User: The target is a PadR-like family transcriptional regulator from Acidilobus.

Target sequence: MLDMKGGLLRGLATFMILAELAERPKCGYEIGKDISQKVGGKLPPGYVYVMLSMLEKKGLVESSPIGERKKEYRITEKGIDFLIEHEQHIDKVIALLREVEGVARSLRYSRLQKSGGLREGEPSQS

Starting binder: SKEEILMEILDILTIGFTITDALLRKVENGEAIDPEETASEGMDTFPTALREASKLVDEYRAEN

Here is the predicted structure of the unmutated complex.
Amino acid sequence: MLDMKGGLLRGLATFMILAELAERPKCGYEIGKDISQKVGGKLPPGYVYVMLSMLEKKGLVESSPIGERKKEYRITEKGIDFLIEHEQHIDKVIALLREVEGVARSLRYSRLQKSGGLREGEPSQS
Amino acid sequence: SKEEILMEILDILTIGFTITDALLRKVENGEAIDPEETASEGMDTFPTALREASKLVDEYRAEN
Repeated sequence: MLDMKGGLLRGLATFMILAELAERPKCGYEIGKDISQKVGGKLPPGYVYVMLSMLEKKGLVESSPIGERKKEYRITEKGIDFLIEHEQHIDKVIALLREVEGVARSLRYSRLQKSGGLREGEPSQS
Repeated sequence: SKEEILMEILDILTIGFTITDALLRKVENGEAIDPEETASEGMDTFPTALREASKLVDEYRAEN
């Protein structure tokens, strides 16, 4: 079963975490909170820490102690490069999706005018 | 055709989200045989799909 909202958050989490850390260094709690507020959904807290661990292993972020058991994360130059590279890809895809949205809206209006508001896909028993 | 390229873009992105979600859920739930490898693959899956989709957008724009 596909959880589209959860799947979207997981798919974009790398970019969202890096974007948060590009603003300023943050601890894992702050990262999770700020993302959840921006997307109107929740990332499970354990997920954020798994992601940060893997990002650190990949060299995209690094951590430093700020207390007894607290870490502050910051983006590395490699992480900034990763974010900048993928921002261009995101922009291209978003621009196309906006065009598709406009096309779908136009087709819906065309269907409504032709069928007096009924969908053309009347129940087919075939 | 432009319609075929568009459908391929949407398919790649949808599959990328679906695979990412499945892999990272396995890690979260303790179901992954190799959690570190599965998490790394899950984190790489959507960025890879995005890069491929971006190339297809370039092809879409170039189609007359």

All structures and binding effects here are predictions, not measurements, and may be mistaken.

What does M43H do to the binder?

Model: M43H is predicted to be very damaging. M43, on the binder's second helix, nestles against the target's M51, M54 and L55, whereas the histidine variant cannot be placed reliably. A rigid, polar ring may fit this greasy patch poorly in the present design. The starting binder stays.

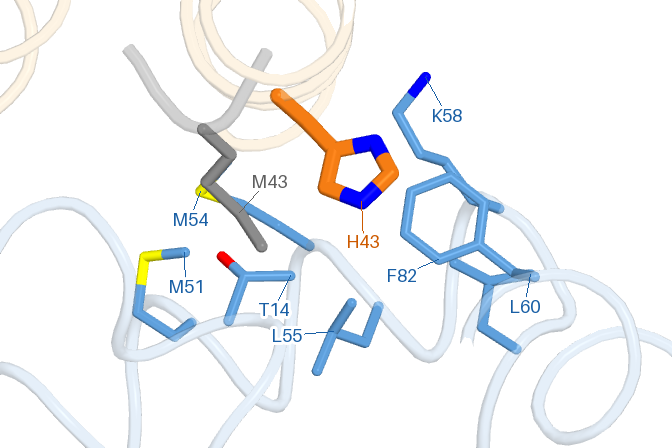
M43H near target M51, M54 and L55, with the old side chain gray, the new one orange and target residues blue. These views use one predicted model apiece and draw its polar contacts as dashes; only those that persist from model to model count as bonds in the text.

User: What about I19K, in the first helix?

Model: This edit is predicted to be advantageous and is carried forward. Neither isoleucine nor lysine keeps up a contact with the target. Binder M43 newly touches target T14, but the contacts do not clearly explain the gain.

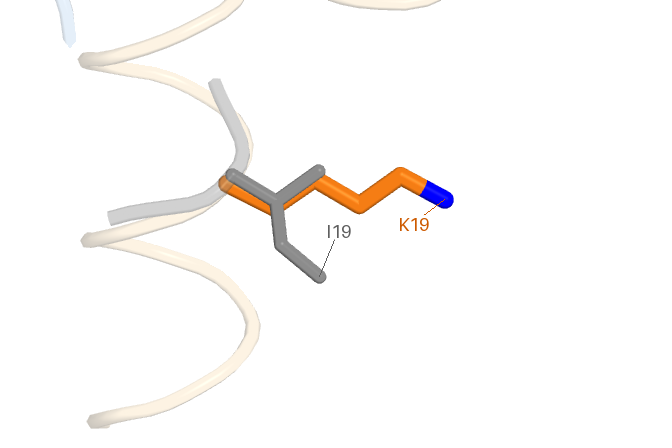
I19K, with no target residue near enough to draw.

User: And M43H together with R51E?

Model: The pair is predicted to be severely damaging and is dropped. Beforehand, binder M43 meets target T14, M51 and L55, while binder R51 hydrogen-bonds to target H86 and leans on H89. The variant has no dependable binding arrangement, and the separate effect of R51E is unclear.

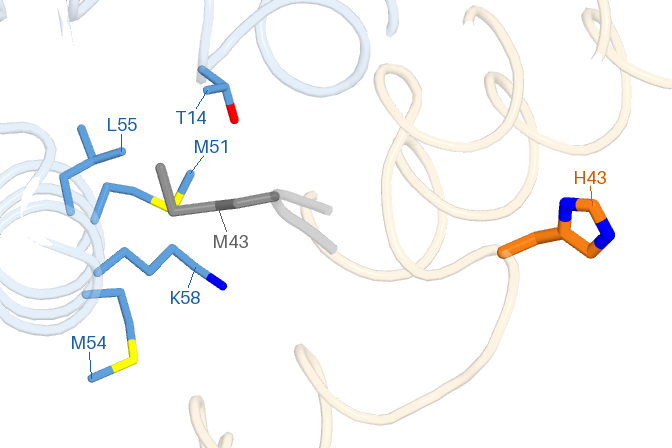
M43H laid onto the earlier design's pose, near target T14, M51 and L55.

User: How does P47F fare?

Model: It is predicted to be highly advantageous, and joins I19K in the best design so far. Proline touches the target's F15 and F82; phenylalanine also reaches T14 and H86. In the first helix, binder I9, L13 and F17 pick up target L96, V93 and M4 respectively, while that helix loses contacts with target G11 and L12. Proline disrupts helical hydrogen bonding, so removing it from the second helix may matter more than adding the ring.

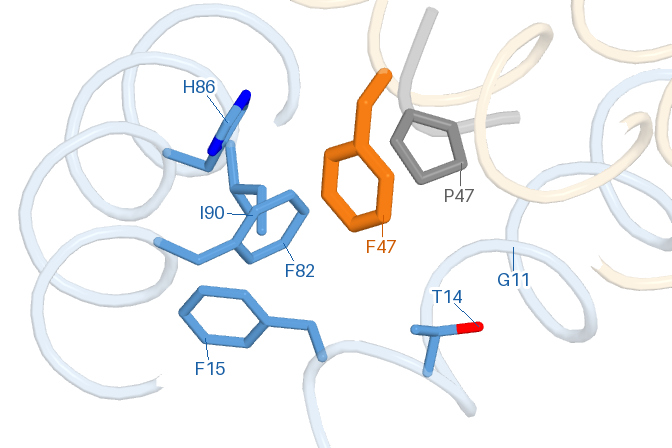
P47F among target T14, F15, F82 and H86.

User: What happens with F47A and R51K?

Model: Together they are predicted to be tolerated, with no gain to carry forward. Alanine only grazes target F15 and H86, though binder F46 now meets F15. Lysine gives up arginine's hydrogen bond to target H86 for a salt bridge with E85. The large ring at binder position 47 appears dispensable here.

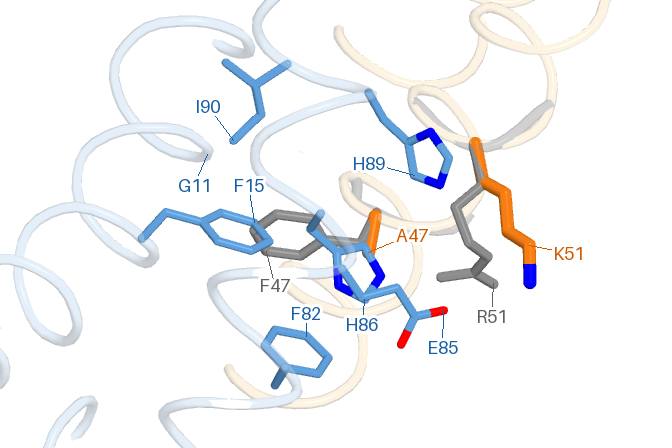
F47A and R51K beside target F15, E85, H86 and H89.

User: And R51K alone?

Model: The prediction is neutral, so R51 stays. Lysine again trades target H86 for E85 while remaining against H89. This suggests it was not masking a large cost of F47A.

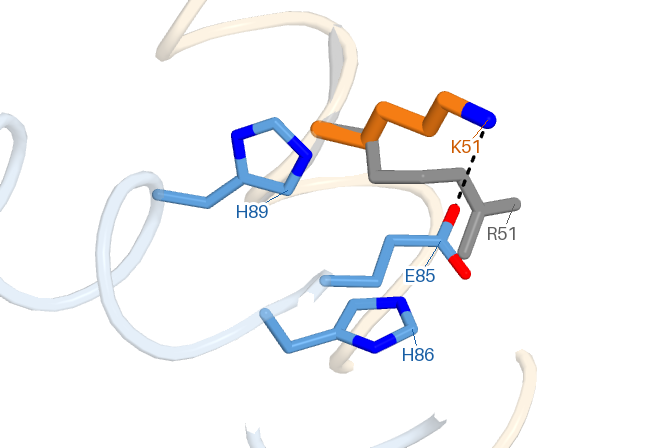
R51K with target E85, H86 and H89.

User: What about F47V with R51E?

Model: This variant is predicted to be tolerated, leaving the best design so far unchanged. Valine retains target F15, F82 and H86, and binder F46 gains F15. Glutamate still touches target H86, but loses the hydrogen bond and sits near the negative E85. That both alanine and valine can stand in at position 47 supports the idea that proline was the obstacle.

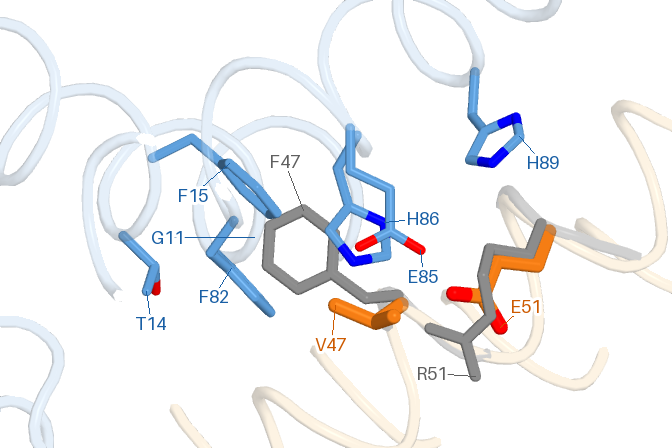
F47V and R51E near target F15, F82, E85 and H86.

User: What does S40H do?

Model: It is predicted to make little difference and is not kept. Serine, on the second helix, hydrogen-bonds to target K58, whereas histidine merely brushes M54 and K58. That bond seems to contribute little.

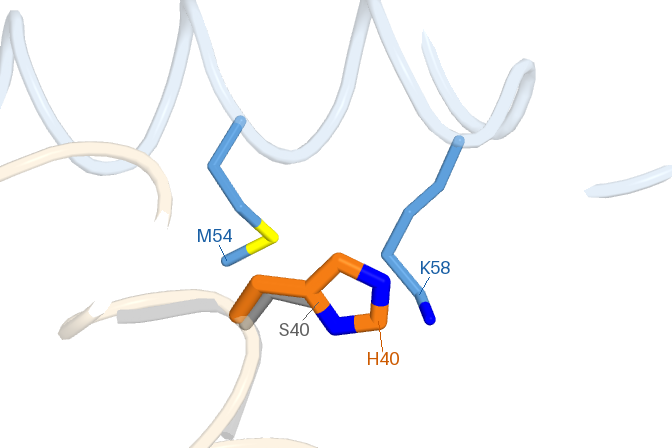
S40H beside target M54 and K58.

User: And R25H, in the first helix?

Model: R25H is predicted to be tolerated, without benefit, so R25 remains. Arginine lies against the target's R10, positive charge beside positive charge. Histidine replaces that pairing with a hydrogen bond, but binder D21 now sits near the similarly negative target D3, perhaps offsetting any gain.

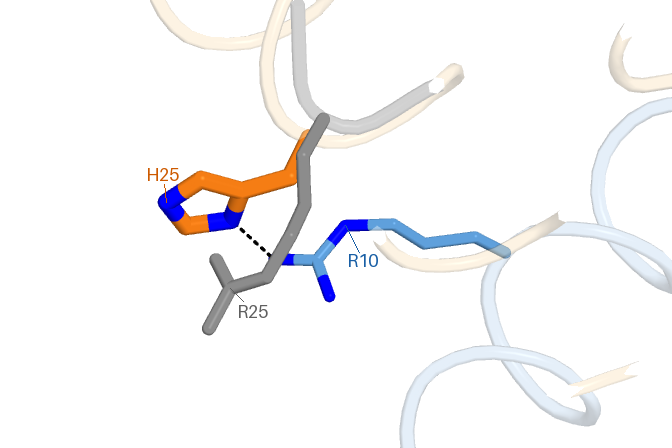
R25H next to target R10.

User: How about F17R?

Model: The predicted effect is neutral, and F17 stays. From the first helix, phenylalanine covers the target's M4, G7 and L8, of which arginine keeps only G7. Binder L50 and V57 gain target H89 and V93 respectively, which may compensate, and arginine's long carbon stem may partly substitute for the ring.

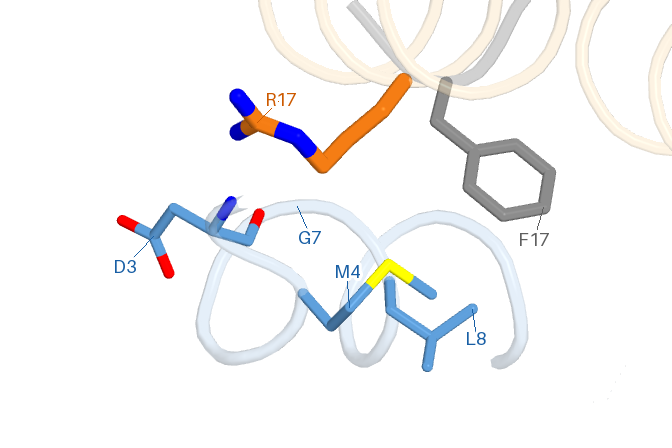
F17R with target D3, M4, G7 and L8.

User: What comes of E37R?

Model: The charge reversal is predicted to be tolerated, but brings no improvement and is left behind. Neither side chain at this second-helix position holds a lasting contact with the target, which probably explains the indifference.

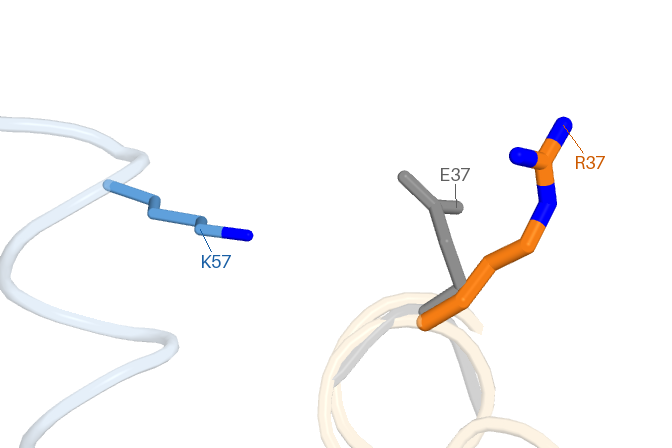
E37R with target K57.

User: And F17D?

Model: This one is predicted to be very damaging and is discarded. Aspartate loses target M4, G7 and L8 and only skims R10. The binder shifts, with its I9 and L13 leaving target L96 and V93. Since arginine is tolerated here, the likely problem is a short, negative side chain on a largely nonpolar surface, more than the missing ring.

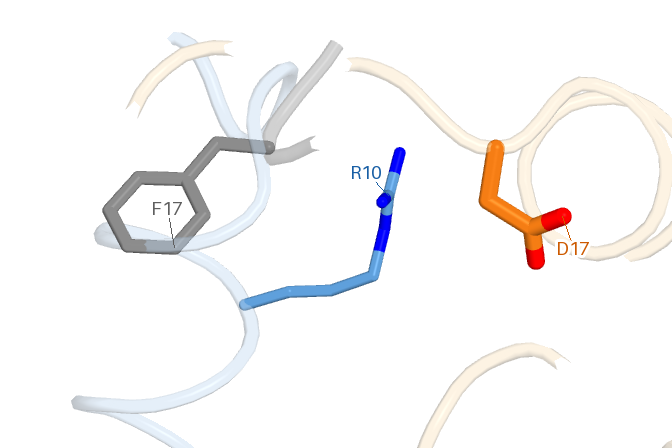
F17D near target R10, with the old binder laid onto the new pose.

User: What about E36A with A39D?

Model: The combination is predicted to be strongly damaging, so neither edit is kept. Binder E36 hydrogen-bonds to target S53, a contact alanine loses. Binder A39 rests on target M54, while aspartate hardly reaches M54 or K57. The binder moves, pulling its D21 away from target G6 and G7. A charge facing methionine may be unfavorable, but the two edits cannot be separated.

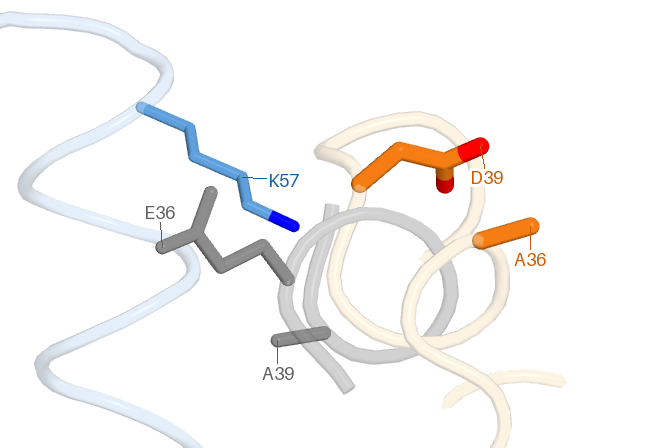
A39D and E36A near target K57, with the old binder laid onto the new pose.

User: How do M43H and L50I fare together?

Model: They are predicted to be advantageous, and both enter the best design so far. Histidine hydrogen-bonds to target T14 and keeps methionine's contacts with M54, K58 and F82, though not L55. Further along the second helix, isoleucine holds target I90 and V93 as leucine does, and adds H89. Binder F47 lets go of target T14.

The earlier, damaging M43H variants both had P47 and L50, so histidine's fit may depend on the proline's removal, on L50I, or on both. Neither new edit can take the credit alone.

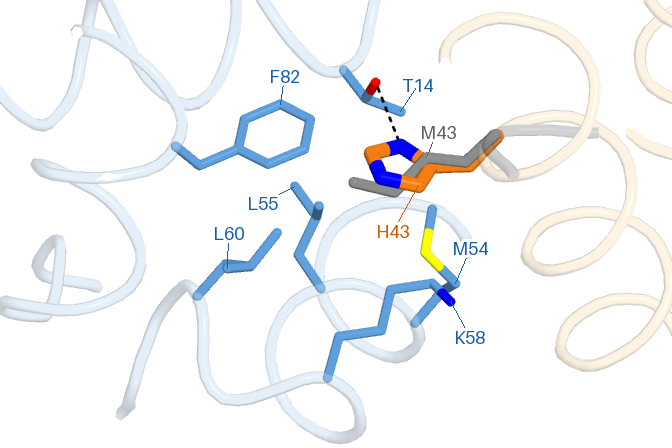
M43H among target T14, M54, K58 and F82.

User: What about F17I and V57I?

Model: These are predicted to be tolerated, with no net change, and are not adopted. I17 meets target M4, G7 and L8 just as phenylalanine does. I57 keeps valine's contact with target L96 and adds K92 and V93. Losses elsewhere, including binder L6 from target V100 and binder L13 from target L97, may cancel this out.

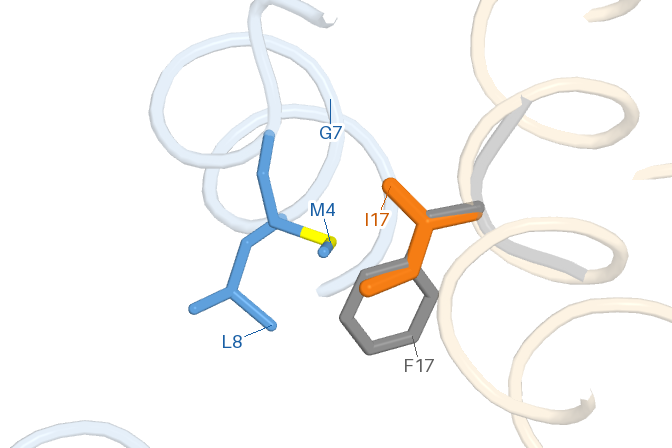
F17I against target M4, G7 and L8.

User: And L13R?

Model: L13R is predicted to be damaging, so leucine stays. From the first helix it lies against target V93 and L97. Arginine retains only L97, and binder F17 loses target M4. This hydrophobic patch probably suits a charged side chain poorly, even though binder A53 and V57 now reach target V93.

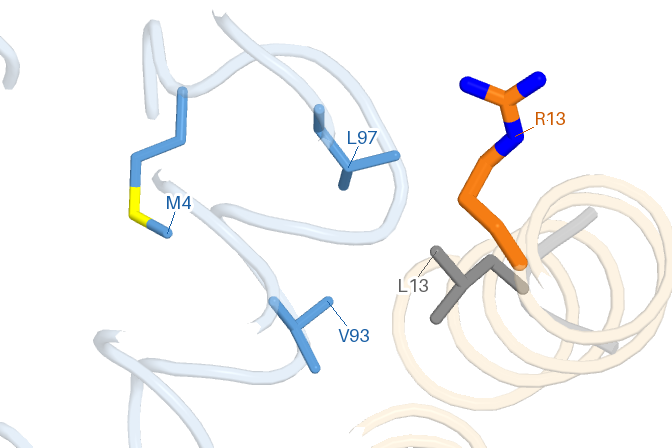
L13R near target M4, V93 and L97.

User: Which design is best overall?

Model: It carries I19K, M43H, P47F and L50I, and is predicted to bind far better than the start.

Final binder: SKEEILMEILDILTIGFTKTDALLRKVENGEAIDPEETASEGHDTFFTAIREASKLVDEYRAEN

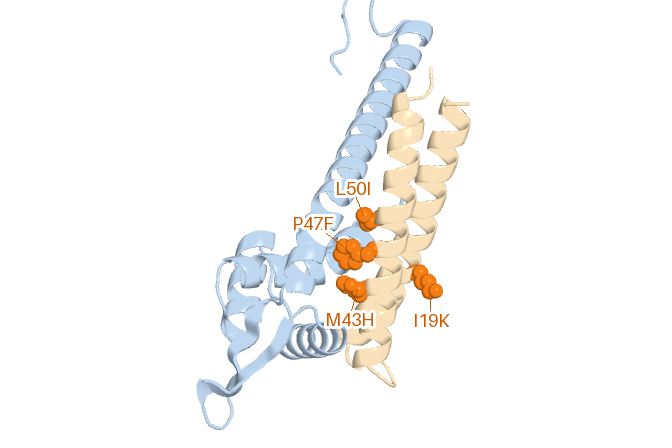
The final complex, with the target pale blue, the binder pale orange and side chains that differ from the start as orange spheres.

User: What does this target want from a binder?

Model: The predictions favor a hydrophobic face spanning both helices. Binder F17 and F46 cover the target around L8, binder F47 meets target F15 and F82, and binder L6, I9, L13, I50, V57 and Y60 line the target from I90 to V100. Modelled salt bridges, not probed by any edit, join binder D21 and E28 to target R10, and binder D44, D58 and R61 to target K58, K92 and E99 respectively.

On the binder, the predictions favor lysine at 19, a nonpolar side chain at 13, and phenylalanine at 47, where alanine or valine also seems to serve. Histidine at 43 is favored only in the company of F47 and I50. Position 17 accepts phenylalanine, isoleucine or arginine, and 25, 37, 40, 51 and 57 tolerate the edits tried. The predictions argue against proline at 47, aspartate at 17, arginine at 13, and E36A combined with A39D.